Engineer: Which surface does this nanobody cover on its target, a bacterial plasmid stabilization system protein?

Target: MYKIEVTKAFQEDIGRLDRKVARLVLDKAEWIAEHPEAARFPLRHMPEDLRGLHKYRAGDYRMFFWIAHERQHMVLYRVLHRSEAYRQLGL

Starting nanobody: QVQLVESGGGVVQTGDSLMLSCTVSGHIFSAATAGWFRQTPRKQREFVAAISGSDGSTIYGNSVKGRFTVSRDNAKNMVYLRMNSLKPEDTAVYFCAVILGLPRDLRRPDNYYYWGQGTQVTVSS

This is the structural model for those sequences.
């Protein structure tokens, strides 16, 4: 069973979302934690501090996370509107 | 899916103690803040208590301060509400709820993402 951890940045991001969007994002995160094999292909060509980062689409929002299979943890990094994701992360 | 199930409700006498439990399924519990609310049929949900996931800090509603204690066990994915010195006005359906996010007013039910179905507490005279 994978445990979900969150960064402070994720807590700030999700706190700015409408409640229904926040639940949608968290339901997607829960689904990935139940099916960690679905997170197969991390983003390519990332800087060192973002190596292994995954992106998942939740409507107009993008959820960014790491999967640490050896620890059975999923770490939620950011959740941003698609336009803001491009501005802040180039993604 | 995140699901919350309350237990421990029942019928007790004025002055009795009771402990409610809430089991939180899924993967987010250790990161989440948990709250307790209560409701009678003709009133809006009233804030009872909350316990932060980040530092374990607690806040209480004015009507229950000094009588109720909220606690959590992250290893078991459980939240508890110990209710001492119960009064007839504590009679209500008690709900647990979770939130994950900052900054939020923990006293507002509208801020919580997931809710249990509730457990009835009835305090007799």
């Amino acid at each position: 069973m994978y445990k979900i951890e969150v960064t402070k940045a994720f807590q700030e991001d999700i706190g700015r979302l409408d409640r229904k969007v926040a639940r949608l994002v968290l339901d997607k995160a829960e689904w990935i934690a139940e099916h960690p094999e679905a997170a197969r292909f991390p983003l390519r060509h990332m800087p060192e501090d973002l190596r292994g980062l995954h992106k998942y689409r939740a409507g107009d929002y993008r959820m960014f996370f790491w999967i640490a299979h050896e620890r059975q943890h999923m770490v939620l990094y950011r959740v941003l509107h698609r336009s803001e994701a491009y501005r802040q992360l180039g993604l | 899916q995140v699901q919350l199930v309350e237990s421990g409700g029942g019928v007790v006498q004025t002055g009795d103690s009771l402990m409610l439990s809430c089991t939180v399924s899924g993967h987010i519990f250790s990161a989440a803040t948990a709250g307790w609310f209560r409701q009678t049929p003709r009133k809006q949900r009233e804030f009872v208590a909350a316990i932060s996931g980040s530092d374990g800090s607690t806040i209480y509603g004015n009507s229950v301060k000094g009588r109720f204690t909220v606690s959590r066990d992250n290893a078991k994915n459980m939240v508890y509400l110990r209710m001492n010195s119960l009064k007839p006005e504590d009679t209500a359906v008690y709900f647990c709820a979770v939130i994950l996010g900052l900054p939020r007013d923990l006293r507002r039910p509208d801020n919580y993402y997931y809710w249990g179905q509730g457990t009835q507490v009835t305090v007799s005279s």

Analyst: It covers the strand and helices near the target's N-terminus, mainly through CDR1 and CDR3. Numbering is sequential along each chain, without an antibody scheme. All structures and outcomes here are computed predictions, not measurements.

Engineer: With the starting design as the reference, what does H27F/R104M do?

Analyst: It comes out far behind in the prediction. In the reference, CDR1's His27 lies against target Met1, Tyr2, Ile4, Glu30, Ala33 and Glu34, hydrogen bonding to Glu34 and the Tyr2 backbone. CDR3's Arg104 bonds to the target's Gly15 backbone. Neither replacement can make those side-chain bonds, but the variant has no reliable pose, and either edit could be responsible.

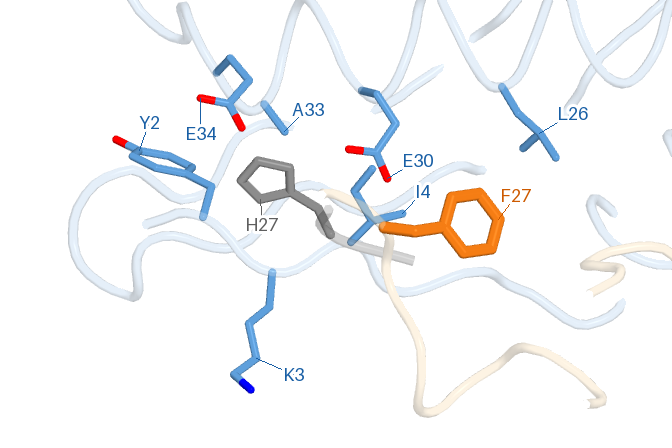
H27F overlaid on the reference pose, with the old side chain gray, the new one orange, and target residues including Tyr2 and Glu34 blue. In every panel, a dashed line is a polar contact in that particular model; some don't hold up in repeat predictions, and the text doesn't count them.

Engineer: And H27Y/L102T?

Analyst: That is a far poorer predicted binder. CDR3's Leu102 originally contacts target Gln11, and their backbones hydrogen bond. Tyrosine may be too large for the histidine site, but the variant's placement is uncertain and the edits cannot be separated.

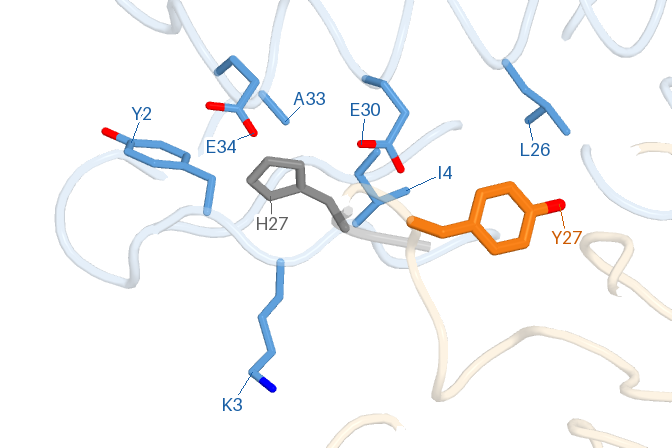
H27Y overlaid on the reference pose, near target Tyr2, Ile4 and Glu34.

Engineer: What about G26Y/H27N?

Analyst: It falls far behind in the prediction, again without a dependable pose. Binder Gly26 only grazes target Glu30, though its flexibility may help shape CDR1. Asparagine is polar but lacks histidine's ring, so either edit could hurt.

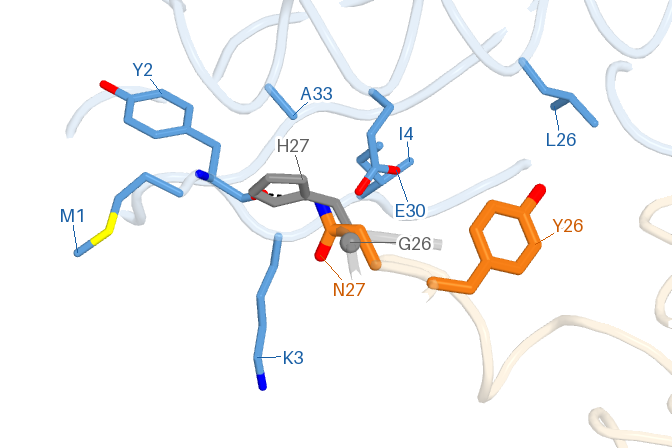
G26Y/H27N beside target Met1, Tyr2, Ile4 and Glu30.

Engineer: How does A32L fare in CDR1?

Analyst: It comes out ahead in the prediction and becomes the reference. Neither side chain steadily touches the target. However, binder Leu100 gains target Phe10 and Ile14, while binder Ile28 loses its packing against Glu30. The larger residue may act indirectly by repositioning the loops.

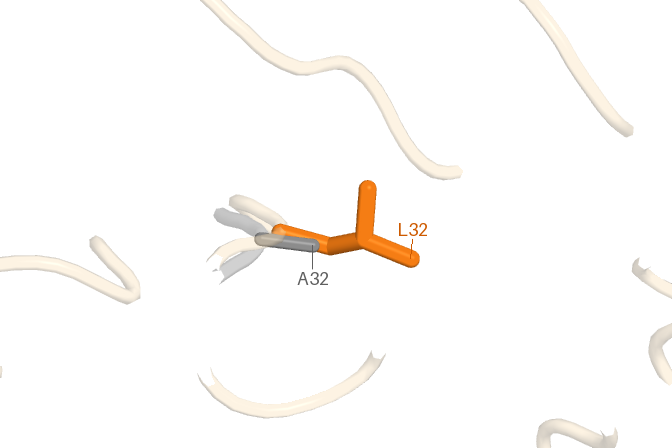
A32L, with no target residue close enough to draw.

Engineer: What happens with L100Y in CDR3?

Analyst: The variant is a much poorer predicted binder. Leucine sits against a hydrophobic patch of target Val6, Phe10, Ile14 and Leu26. Tyrosine's bulk and hydroxyl probably suit it badly, although there is no trustworthy pose to confirm that.

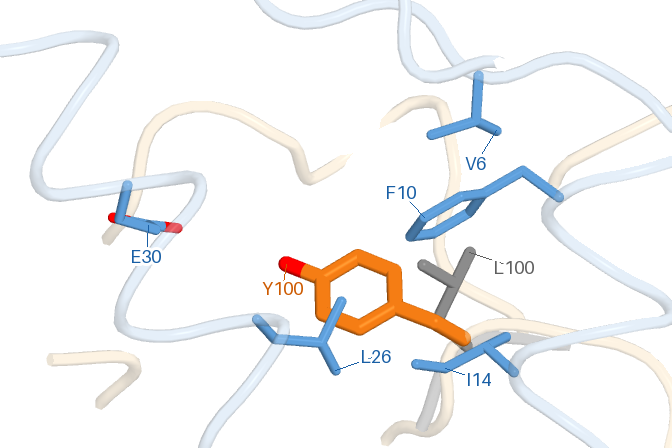
L100Y among target Val6, Phe10, Ile14 and Leu26.

Engineer: And I28M/N111I?

Analyst: This is a better predicted binder, so both edits join A32L in the reference. Binder Ile28 rests on target Ile4, whereas the longer methionine also packs against Leu26 and Glu30. Binder position 111 goes from no steady contact to brushing target Arg19, and Leu102 loses its backbone bond to target Gln11. The added packing may help, but neither edit is isolated.

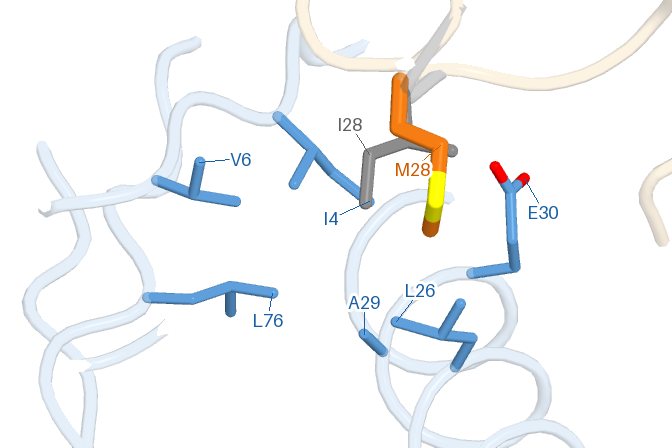
I28M near target Ile4, Leu26 and Glu30.

Engineer: Where does L100M/Y112H land?

Analyst: Far behind in the prediction. Methionine keeps target Val6, Phe10 and Ile14 and adds Leu26. Histidine skims target Arg19, as tyrosine does, and also Arg23. Elsewhere, binder His27 loses packing with target Tyr2, and binder Tyr113 with Arg23. These modest shifts don't clearly explain so large a drop.

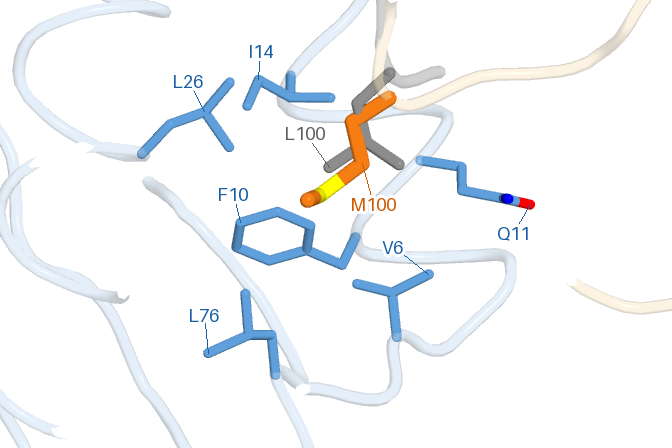
L100M near target Val6, Phe10, Ile14 and Leu26.

Engineer: What about L100M/Y113A?

Analyst: It too is a far poorer predicted binder. Methionine makes the same contacts, but alanine gives up the ring's packing against target Ala22, Arg23 and Leu26, keeping only a backbone bond to Arg23. That loss plausibly matters, though L100M may share the blame.

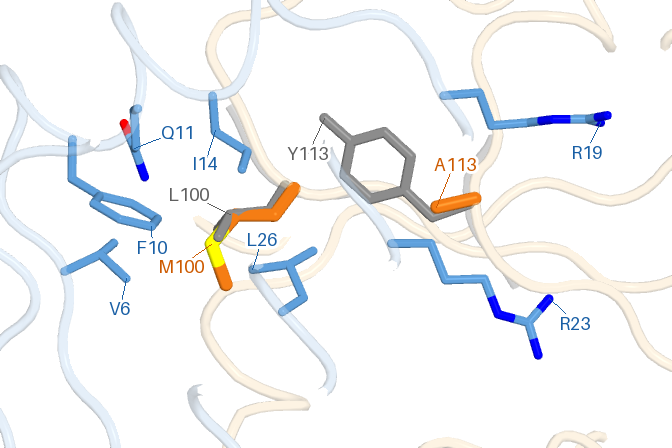
L100M/Y113A with target Phe10, Ile14, Arg23 and Leu26.

Engineer: And L100S alone?

Analyst: The prediction puts it far behind. Leucine's packing against target Val6, Phe10 and Ile14 dwindles to glancing contact with Ile14 and Leu26. Serine seems too small and polar to cover this patch.

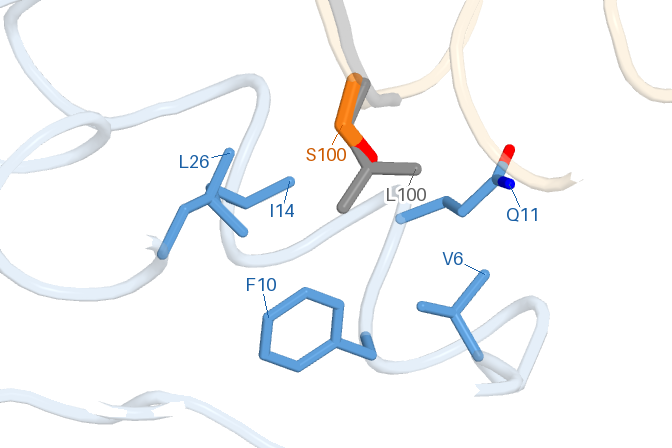
L100S facing target Val6, Phe10, Ile14 and Leu26.

Engineer: What does L102E do?

Analyst: It makes a much poorer predicted binder. Leucine leans on target Gln11, while glutamate finds no lasting contact, perhaps because its charge favors staying in water.

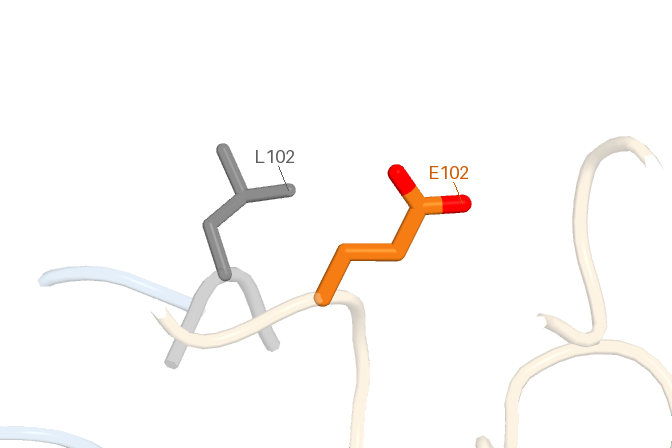
L102E, with the reference overlaid on the new pose and no target residue close enough to draw.

Engineer: How about Y113F?

Analyst: It comes out behind in the prediction. The ring still covers target Ala22, Arg23 and Leu26 and adds Arg19, but the residue's backbone bond to Arg23 disappears. Since only the hydroxyl is removed, a subtle shift in seating may be the cause.

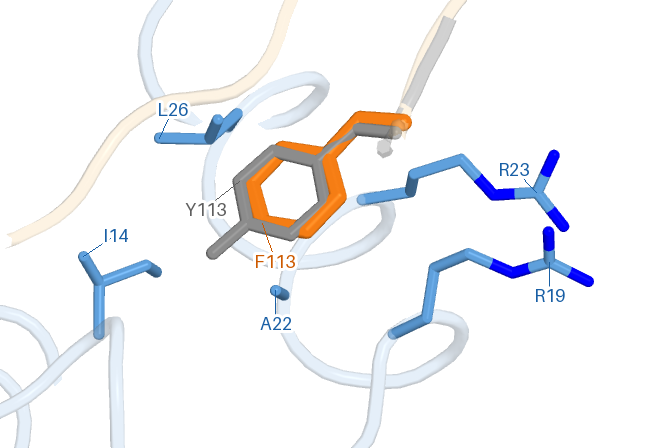
Y113F beside target Arg19, Ala22, Arg23 and Leu26.

Engineer: And L102S?

Analyst: It is a poorer predicted binder, though less severely so than L102E. Serine only brushes target Gln11, where leucine packs. Together, these variants suggest that losing nonpolar bulk costs something here, and a negative charge costs more.

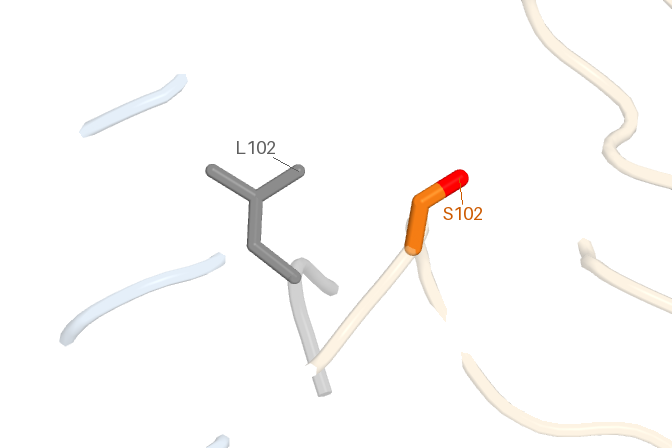
L102S, with the reference overlaid on the new pose and no target residue within drawing range.

Engineer: What comes of Y114N in CDR3?

Analyst: It drops far behind in the prediction. Tyrosine lies against target Arg23 and Leu26 and hydrogen bonds to Asp27. Asparagine merely grazes Arg23, apparently too short to supply either the packing or the bond.

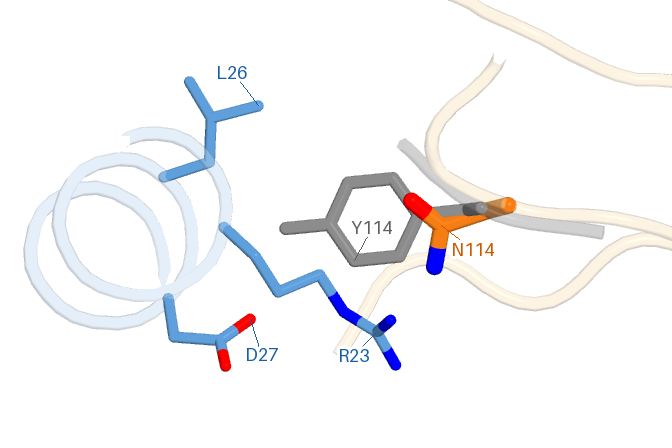
Y114N near target Arg23, Leu26 and Asp27.

Engineer: And S30Q in CDR1?

Analyst: It comes out about level in the prediction and is not carried forward. Serine hardly reaches target Lys3, whereas glutamine packs against it and bonds to the target's Ile4 backbone. Binder Arg104 also engages target Gly15. The new polar bonds may merely replace bonds to water.

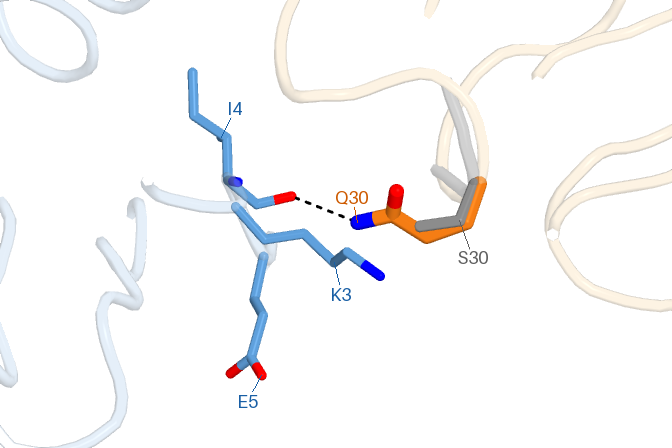
S30Q alongside target Lys3, Ile4 and Glu5.

Engineer: How does A31G do?

Analyst: It is a far poorer predicted binder. Alanine's methyl touches target Val6, and glycine loses that contact. Binder Tyr113 also stops packing against target Arg23. A looser CDR1 backbone may add to the cost.

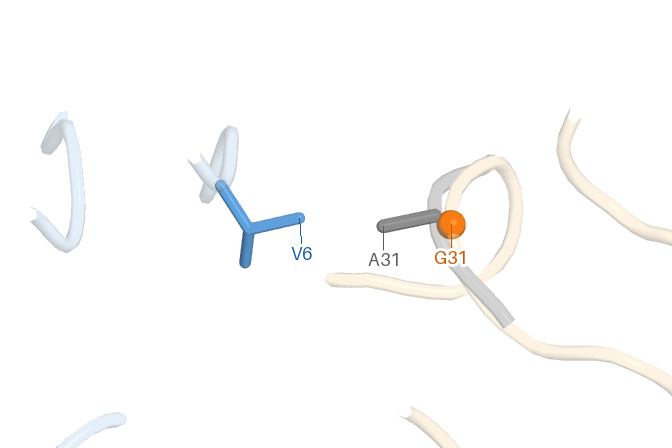
A31G next to target Val6.

Engineer: What about the reversions M28I/L32A?

Analyst: They come out far behind in the prediction. Binder position 28 keeps target Ile4 but trades packing against Leu26 and Glu30 for a backbone bond to Glu30. Position 32 still makes no steady contact. Binder Leu100 loses target Ile14, though binder Leu102 and Tyr113 gain contacts. Because Ile111 remains, the result suggests that Met28, Leu32 or both matter.

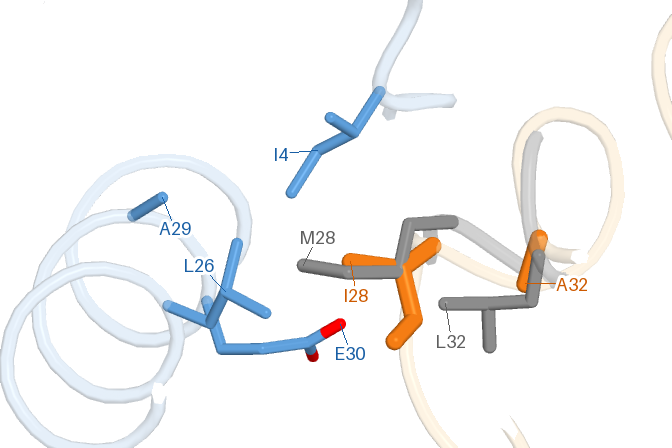
M28I/L32A with target Ile4, Leu26, Ala29 and Glu30.

Engineer: And P103N in CDR3?

Analyst: It comes out ahead in the prediction and becomes the reference. Neither proline nor asparagine holds a target contact, but neighboring Leu102 gains target Lys8. Releasing proline's backbone constraint may let the loop settle more favorably.

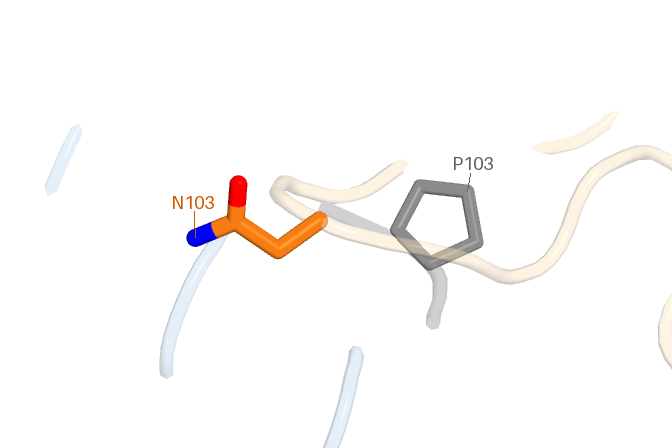
P103N, with the earlier binder overlaid on the new pose and no target residue close enough to draw.

Engineer: Which design is best overall?

Analyst: The one carrying I28M/A32L/P103N/N111I, a far better predicted binder than the start, with a confidently modelled interface: QVQLVESGGGVVQTGDSLMLSCTVSGHMFSALTAGWFRQTPRKQREFVAAISGSDGSTIYGNSVKGRFTVSRDNAKNMVYLRMNSLKPEDTAVYFCAVILGLNRDLRRPDIYYYWGQGTQVTVSS

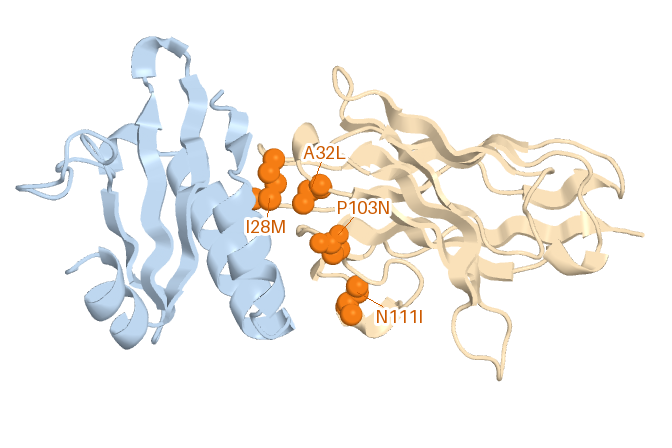
The final complex, with the target pale blue, the binder pale orange and side chains that differ from the start as orange spheres.

Engineer: What does this target want from a binder?

Analyst: The predictions favor well-fitted nonpolar side chains over target Ile4, Val6, Phe10, Ile14 and Leu26, supplied by binder Met28, Ala31 and Leu100. Around them, they favor binder Leu102 against target Lys8 and Gln11, and tyrosines at 113 and 114 along the helix bearing Leu26, with the latter bonding to target Asp27. Binder His27 looks worth keeping for its broad contacts, although it is only ever replaced alongside another edit. Leu32 and Asn103 appear to help through loop shape.

They disfavor tyrosine or serine at binder position 100, glutamate or serine at 102, and stripping the methyl from 31, the hydroxyl from 113 or the ring from 114. Fit appears to matter more than simply adding contacts.